Mutating a nanobody against an HK97 gp10 family phage protein

The nanobody covers a patch of helix and loops on its target, an HK97 gp10 family phage protein, where hydrophobic and aromatic side chains lie alongside arginines. All structures and binding outcomes here come from computation, and none has been measured.

Target sequence: MELKQATPEELDKISMRQIAIDAFHMVVAERQRQIETGRTPQRDALYHMGELGRAAASYAAPKGFRRVGPDNVTPLIWPWGPGTFKSEPQTVDGRLGELAKAGALVLAEMERLLLTKS

Starting nanobody: QVQLVESGGGLVQAGGSLRLSCAASGSITSLTAMGWYRQAPGKQRDFLAVISISGSTAYADSVKGRFTISRDNAKNTAYLQMNSLKVEDTAVYYCAAVTPQSPDDLYWGQGTQVTVSS

Modelled complex:
Amino acid sequence: MELKQATPEELDKISMRQIAIDAFHMVVAERQRQIETGRTPQRDALYHMGELGRAAASYAAPKGFRRVGPDNVTPLIWPWGPGTFKSEPQTVDGRLGELAKAGALVLAEMERLLLTKS
Amino acid sequence: QVQLVESGGGLVQAGGSLRLSCAASGSITSLTAMGWYRQAPGKQRDFLAVISISGSTAYADSVKGRFTISRDNAKNTAYLQMNSLKVEDTAVYYCAAVTPQSPDDLYWGQGTQVTVSS
Repeated sequence: MELKQATPEELDKISMRQIAIDAFHMVVAERQRQIETGRTPQRDALYHMGELGRAAASYAAPKGFRRVGPDNVTPLIWPWGPGTFKSEPQTVDGRLGELAKAGALVLAEMERLLLTKS
Repeated sequence: QVQLVESGGGLVQAGGSLRLSCAASGSITSLTAMGWYRQAPGKQRDFLAVISISGSTAYADSVKGRFTISRDNAKNTAYLQMNSLKVEDTAVYYCAAVTPQSPDDLYWGQGTQVTVSS
């Protein structure tokens, strides 16, 4: 006769799982975009001096914690030239975009390392 | 613009050795890294070895111990010493290079054929 409703605790677990799935999807989608534009693990093998990790760190740090070069935008740890670092506004959406890039660059470095083991 | 020209390929018996060269020319003063790849018919282009401008190297596990990459920065030339060659090493060998300016700056040579006979 009675239909049992989800408890407040059960609803919280479902909501937390969806948040985790959404964050994971943002990182994977950015990694897929990188691969589609030619940034494959085979190509990335040339970046064996920590470039991908340095680029990930550049995006992971919020703007206020970046030591930047003469353009006042590009972090000093950034491995490439000015203009290739894509700073975004420090809003929630801008930070999610930067963190998706940071996560995707961590994945790229992991893929590069795994490729060299095979 | 950077141009890469490989040389030193040819026919060699299994167990033998070859030394490949990749000369870089053009309007660039330095290359962050130079590397070697190979592609057998019907297969993807595989990473073999990379050397940074500072001389740091990395190798694919499949060639570690048999292949040695080196470079002469004054000549903008990279070398691949291939020892203990196997029939499975038969492929077109490509030189690749990247610059410090952009993650999109990737240059390839035309390739040189290496054929290992039993």

Numbering runs sequentially along each chain, not by an antibody scheme. The binder's framework residues Tyr37 and Phe47 meet the target helix at Gln42, Ala45 and Leu46. Its CDR2 loop covers target Leu46, His48 and Met49, while CDR3 reaches from Arg39, Arg43 and Tyr47 to the loop bearing Trp80 and Gly81. Each mutant is built on and compared with the template, meaning the best design so far.

The first mutant changes binder Ser56 to Leu and is predicted to lose affinity. Either residue at this CDR2 position makes a backbone hydrogen bond to target His48 and rests against Met49. Leucine adds hydrophobic bulk without finding a new partner, and the starting design remains the template.

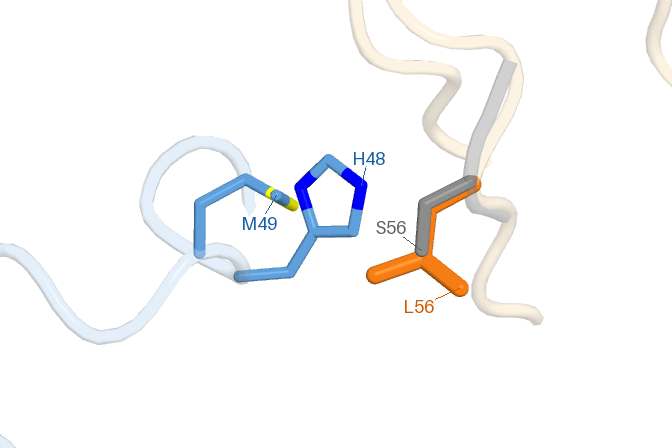
Ser56 to Leu beside target His48 and Met49, with the old side chain gray, the new one orange and target residues blue. These views use one predicted model apiece and draw its polar contacts as dashes; the text counts only contacts that most of the models share.

With Ser30 to Thr and Ala58 to Thr, modelled binding moves downward. Position 30, in CDR1, has no stable contact either way. In CDR2, Thr58 keeps alanine's contact with target His48 and adds a hydrogen bond to it, while binder Phe47 gains contact with target Thr116. These additions do not explain the loss.

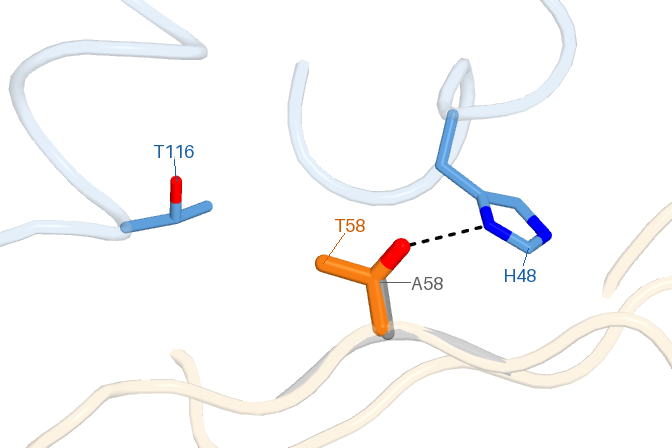
Ala58 to Thr, with target His48 and Thr116.

After Thr32 to Ser and Ser56 to Thr, the binder is expected to hold the target more tightly. Residue 32, in CDR1, gives up a faint contact with target Glu51, and Thr56 meets His48 and Met49 as serine did. The contacts do not reveal which mutation helps, and both enter the template.

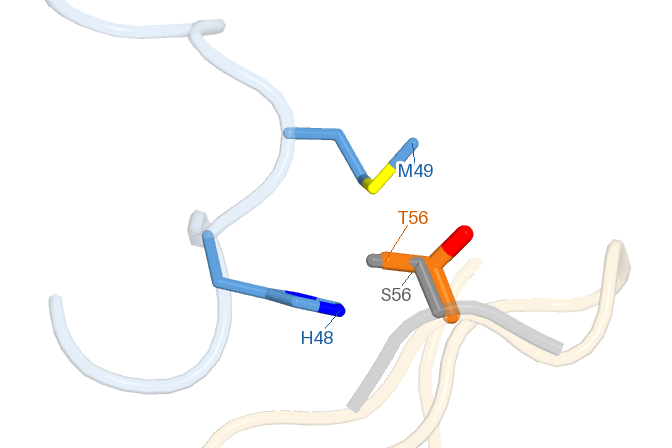
Ser56 to Thr, with target His48 and Met49.

Ser52 to Asn with Thr99 to Ile is predicted to make a far looser binder. In the template, Ser52 of CDR2 lies against target Met49, and Thr99 of CDR3 grazes Trp80. The mutant cannot be placed reliably on the target, so its contacts are unknown, though either larger side chain might disturb the fit.

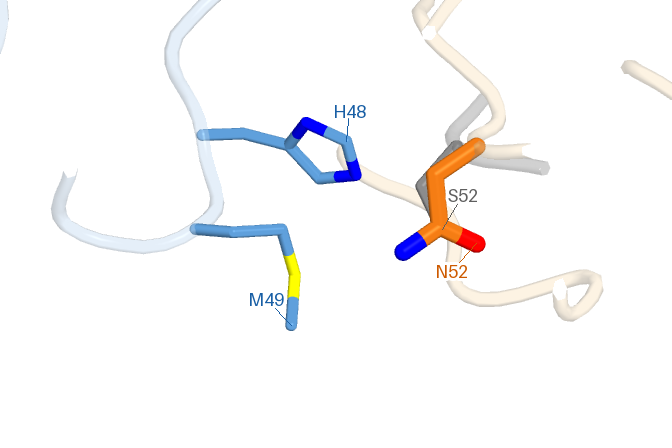
Ser52 to Asn, with target His48 and Met49.

Bearing Thr56 to Asn and Pro103 to Arg, the nanobody binds with roughly unchanged computed strength. Asn56 preserves the contacts with target His48 and Met49. In CDR3, Arg103 stays against target Trp80 and forms a salt bridge with Asp44, but brings its positive charge near Arg31 and Arg39. Attraction and repulsion may cancel, and the template stays as it is.

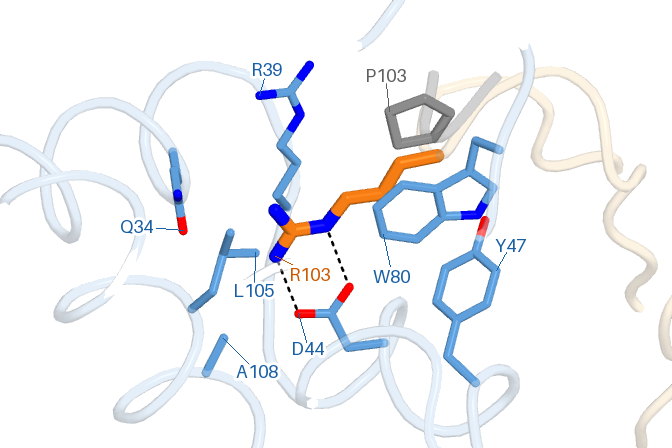
Pro103 to Arg, with target residues including Arg39, Asp44, Tyr47 and Trp80.

The mutant combining Val50 to Ile and Thr57 to Ile is predicted to lose much of its affinity. Both sit in CDR2, where Val50 nestles against target Leu46 and His48, and Thr57 only brushes His48. No dependable complex emerges. An extra methyl group at position 50 could crowd the interface, but the mutation at 57 may also be responsible.

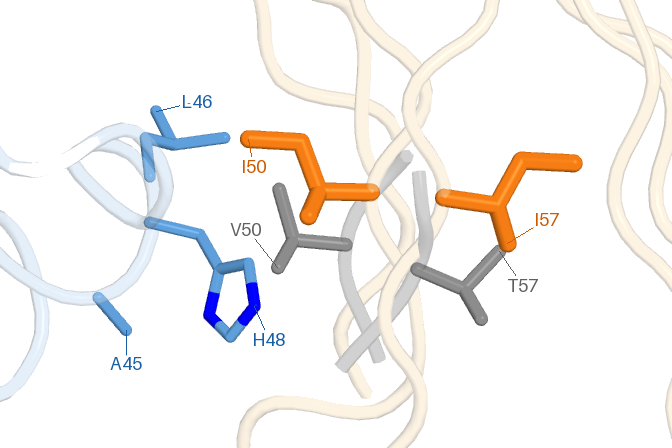
Val50 to Ile and Thr57 to Ile, with target Ala45, Leu46 and His48.

With Val50 to Pro and Tyr59 to Ser, modelled binding falls steeply. Pro50 still meets target Leu46 and His48, while Ser59 loses tyrosine's marginal contact with Thr116. Binder Ala33 now reaches target Leu46, but binder Ala58 parts from His48. Proline lacks a backbone amide hydrogen and may distort the strand, or removing the tyrosine ring may leave CDR2 less supported.

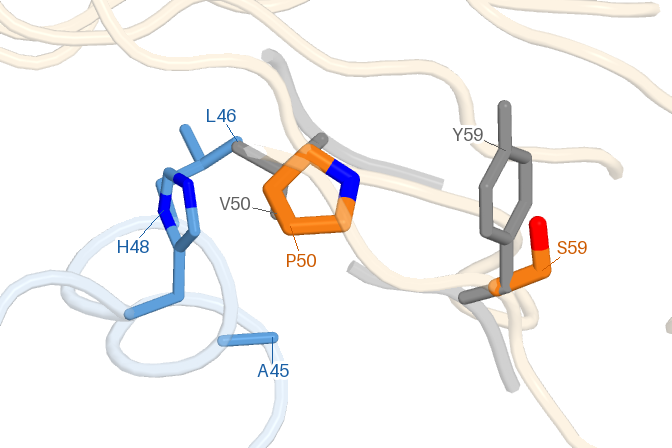
Val50 to Pro and Tyr59 to Ser, with target Ala45, Leu46 and His48.

After Thr56 to Asn and Ala58 to Tyr, the predicted grip is looser than the template's. Asn56 retains the existing contacts, and Tyr58 stays on target His48 while extending to hydrogen-bond with Thr116. Both mutants that enlarge Ala58 thus add contacts yet fare worse, suggesting that a small residue suits it, although each carries another mutation.

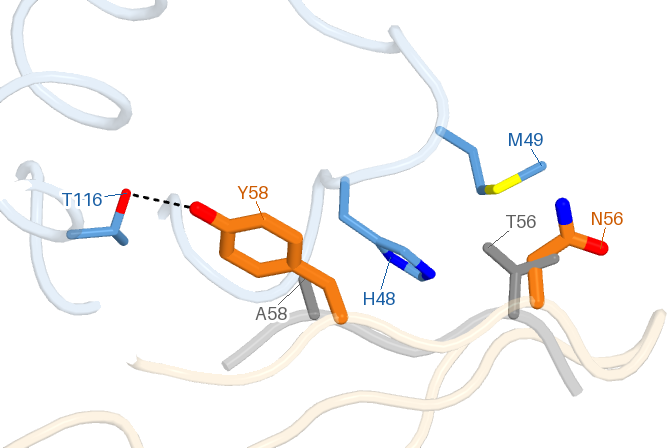
Thr56 to Asn and Ala58 to Tyr, with target His48, Met49 and Thr116.

Val98 to Leu is expected to make a looser binder. This CDR3 residue lies against target Leu46 and Tyr47 in both forms, but the backbone hydrogen bond between binder Pro100 and target Gly81 disappears. The longer side chain probably nudges the loop, costing a contact farther along it.

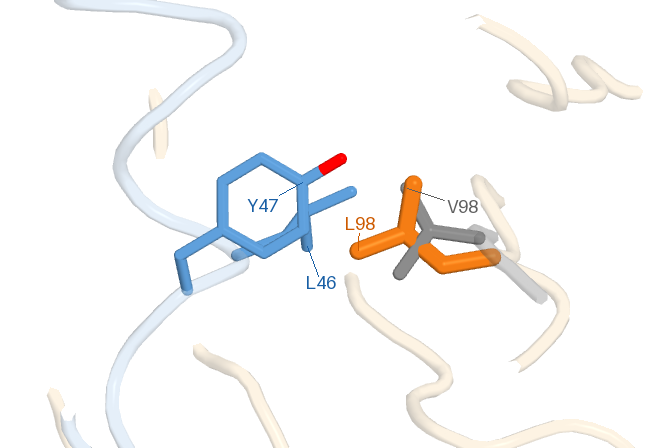
Val98 to Leu, with target Leu46 and Tyr47.

Carrying Leu106 to Glu, the nanobody is predicted to bind about as strongly as before. Glutamate keeps this CDR3 position against target Arg43 and adds a salt bridge to it. The attraction may only repay the cost of stripping water from the charges, and the mutation is not kept.

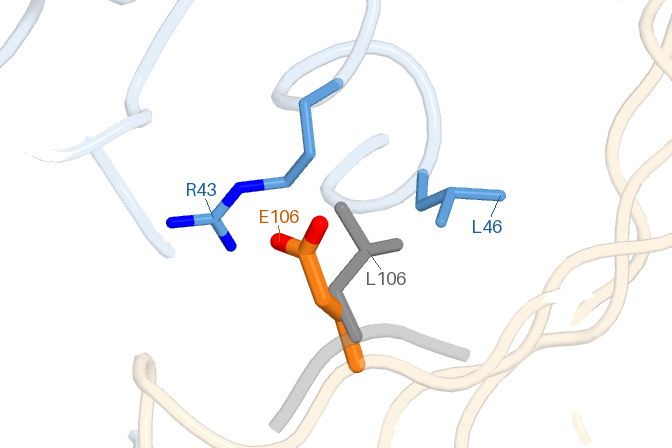
Leu106 to Glu, with target Arg43 and Leu46.

The mutant with Ile51 to Ser and Ser54 to Arg suffers a large loss of computed affinity. The original CDR2 residues make only glancing contact, with target His48 and Met49 respectively, and the mutant has no trustworthy placement. Ile51 usually faces a nanobody's core, so serine might loosen the loop, though the arginine cannot be ruled out.

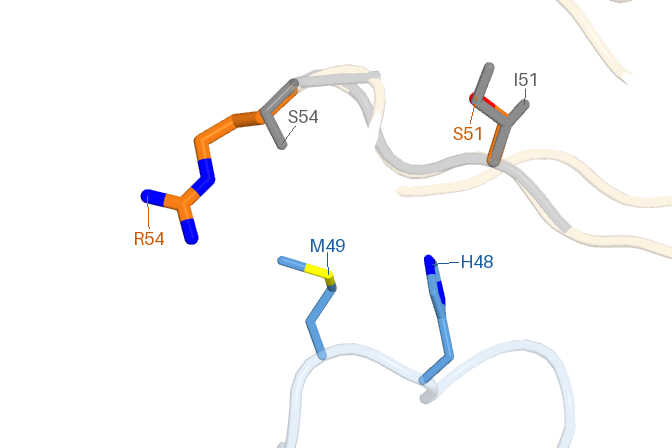
Ser54 to Arg and Ile51 to Ser, laid onto the template's pose beside target His48 and Met49.

With Thr56 to Ser and Gln101 to Ala, modelled binding moves neither up nor down, and the template stands. Ser56 maintains the contacts with target His48 and Met49. Residue 101, in CDR3, bonds to target Gly81 backbone to backbone, which alanine can do as well as glutamine.

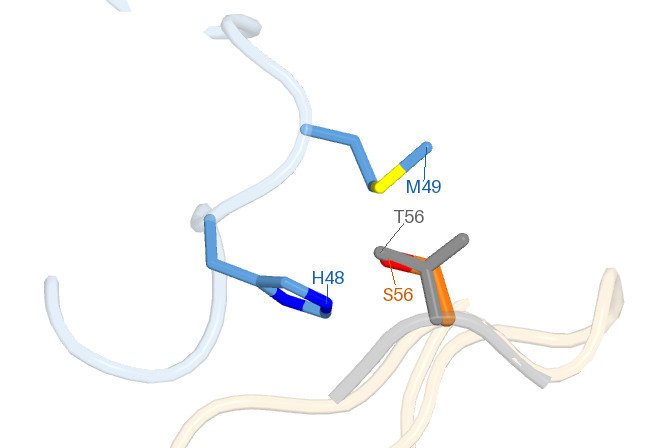
Thr56 to Ser, with target His48 and Met49.

After Thr56 to Trp, the binder is predicted to hold on far more loosely. Tryptophan leans on target His48 and Met49, but the backbone hydrogen bond to His48, present with serine, threonine, asparagine and leucine, is gone. The large ring plausibly pushes the backbone out of reach.

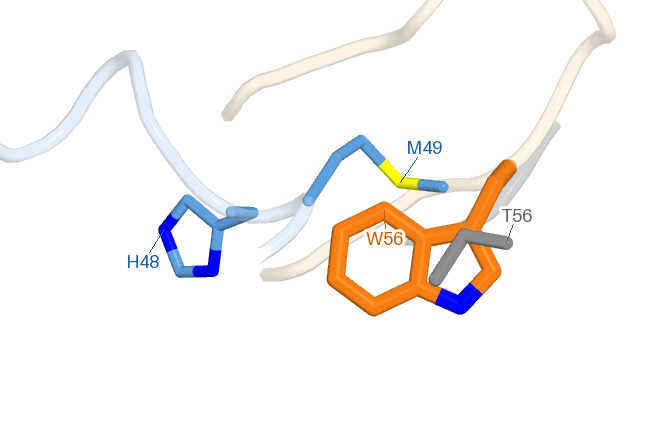
Thr56 to Trp, with target His48 and Met49.

Gln101 to Ala alone is expected to make the binder neither tighter nor looser, and is not adopted. The backbone bond to target Gly81 persists, so the side chain seems dispensable. Since the same mutation is also neutral alongside Thr56 to Ser, serine and threonine look interchangeable at 56, hinting that Ser32 contributes to the earlier gain.

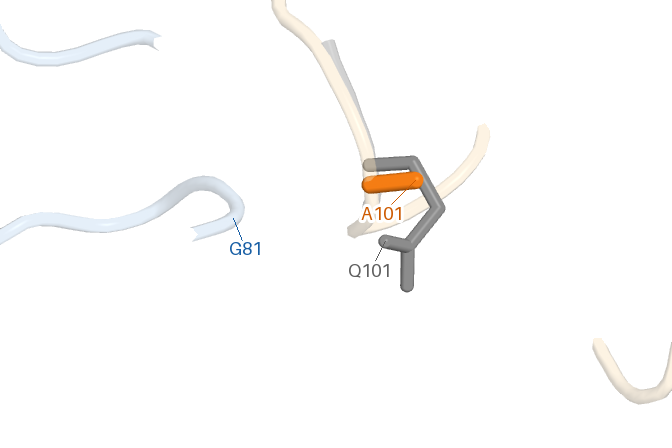
Gln101 to Ala, with target Gly81.

Bearing Leu106 to Phe, the nanobody is predicted to bind more strongly. The ring retains contact with target Arg43 and also reaches Leu46. Binder Pro103 loses its contact with target Arg39, and binder Asp104 its salt bridge to that residue, but broader nonpolar packing apparently outweighs this. Phe106 joins the template.

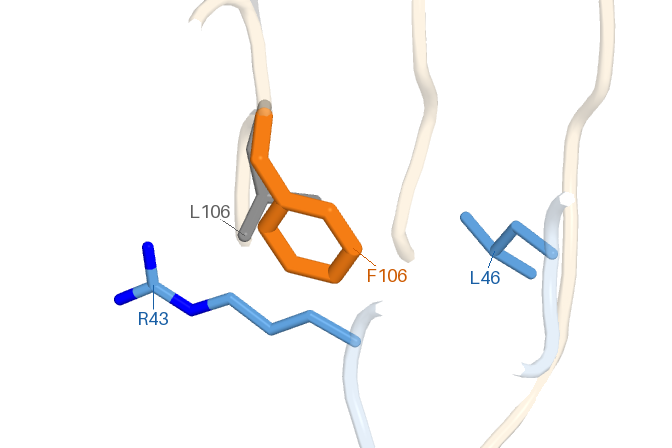
Leu106 to Phe, with target Arg43 and Leu46.

The mutant pairing Ala97 to Asp with Ser102 to Trp is predicted to lose affinity sharply. In the template's CDR3, Ala97 skims target Leu46, and Ser102 skims Tyr47, Trp80 and Thr84. The mutant sits differently: Asp97 has no lasting contact, while Trp102 hydrogen-bonds to target Glu30 and lies along Arg33, Gln34, Thr37 and Arg39. The added charge or bulk may be incompatible with the original arrangement.

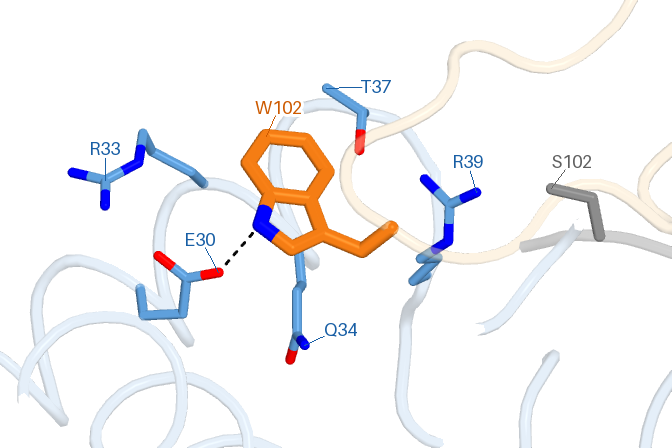
Ser102 to Trp, with the old binder laid onto the new pose beside target Glu30, Arg33, Gln34, Thr37 and Arg39.

With Ala33 to Asn and Pro100 to Thr, modelled binding moves upward. In CDR1, alanine scarcely reaches target Leu46, whereas Asn33 hydrogen-bonds to the Leu46 backbone and to Glu51, and rests against His48. Thr100 keeps proline's backbone bond to target Gly81. The new polar contacts offer a plausible reason, but neither mutation is tested alone. Both enter the template.

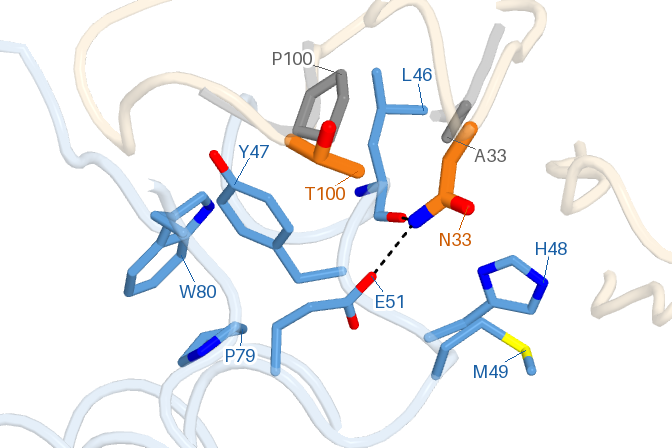
Ala33 to Asn and Pro100 to Thr, with target residues including Leu46, His48, Glu51 and Trp80.

After Thr100 to His, the binder is expected to hold on about as tightly as the template. The bond to target Gly81 survives, as suits an interaction made by backbone atoms, and threonine stays.

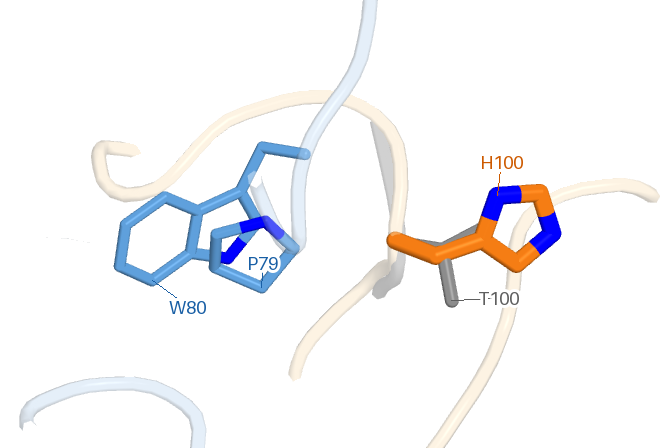
Thr100 to His, with target Pro79 and Trp80.

The best design overall carries Thr32 to Ser, Ala33 to Asn, Ser56 to Thr, Pro100 to Thr and Leu106 to Phe. It is predicted to bind far better than the starting nanobody, with a confidently modelled interface in which the contacts of binder Pro103 and Asp104 with target Arg39 reappear.

Final nanobody: QVQLVESGGGLVQAGGSLRLSCAASGSITSLSNMGWYRQAPGKQRDFLAVISISGTTAYADSVKGRFTISRDNAKNTAYLQMNSLKVEDTAVYYCAAVTTQSPDDFYWGQGTQVTVSS

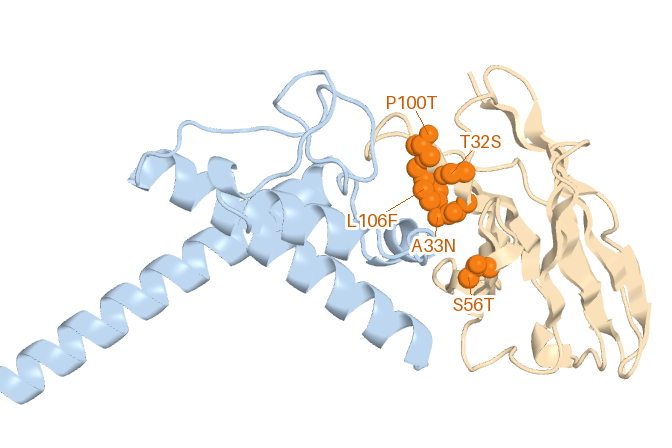
The whole final complex, with the target pale blue, the binder pale orange and side chains that differ from the start as orange spheres.

The predictions favor a binder that surrounds target Leu46 with well-fitted hydrophobic and aromatic side chains: Tyr37, valines at 50 and 98, and a phenylalanine at 106 that also covers target Arg43. Around target His48, Met49 and Glu51, they favor compact binder residues, namely a hydrogen-bonding asparagine at 33, serine at 52, threonine or serine at 56 and alanine at 58. Binder positions 100 and 101 hold target Gly81 through the backbone and tolerate the side chains tried, while Pro103 rests on target Trp80 and Asp104 pairs with target Arg39.

The predictions argue against large hydrophobic residues at binder position 56 and a longer side chain at 98. Less certainly, because the mutations come in pairs, they discourage replacing Val50 or Ile51, enlarging Ser52 or Ala58, and combining charge at 97 with bulk at 102. An extra hydrogen bond or salt bridge does not by itself assure better predicted binding to this surface.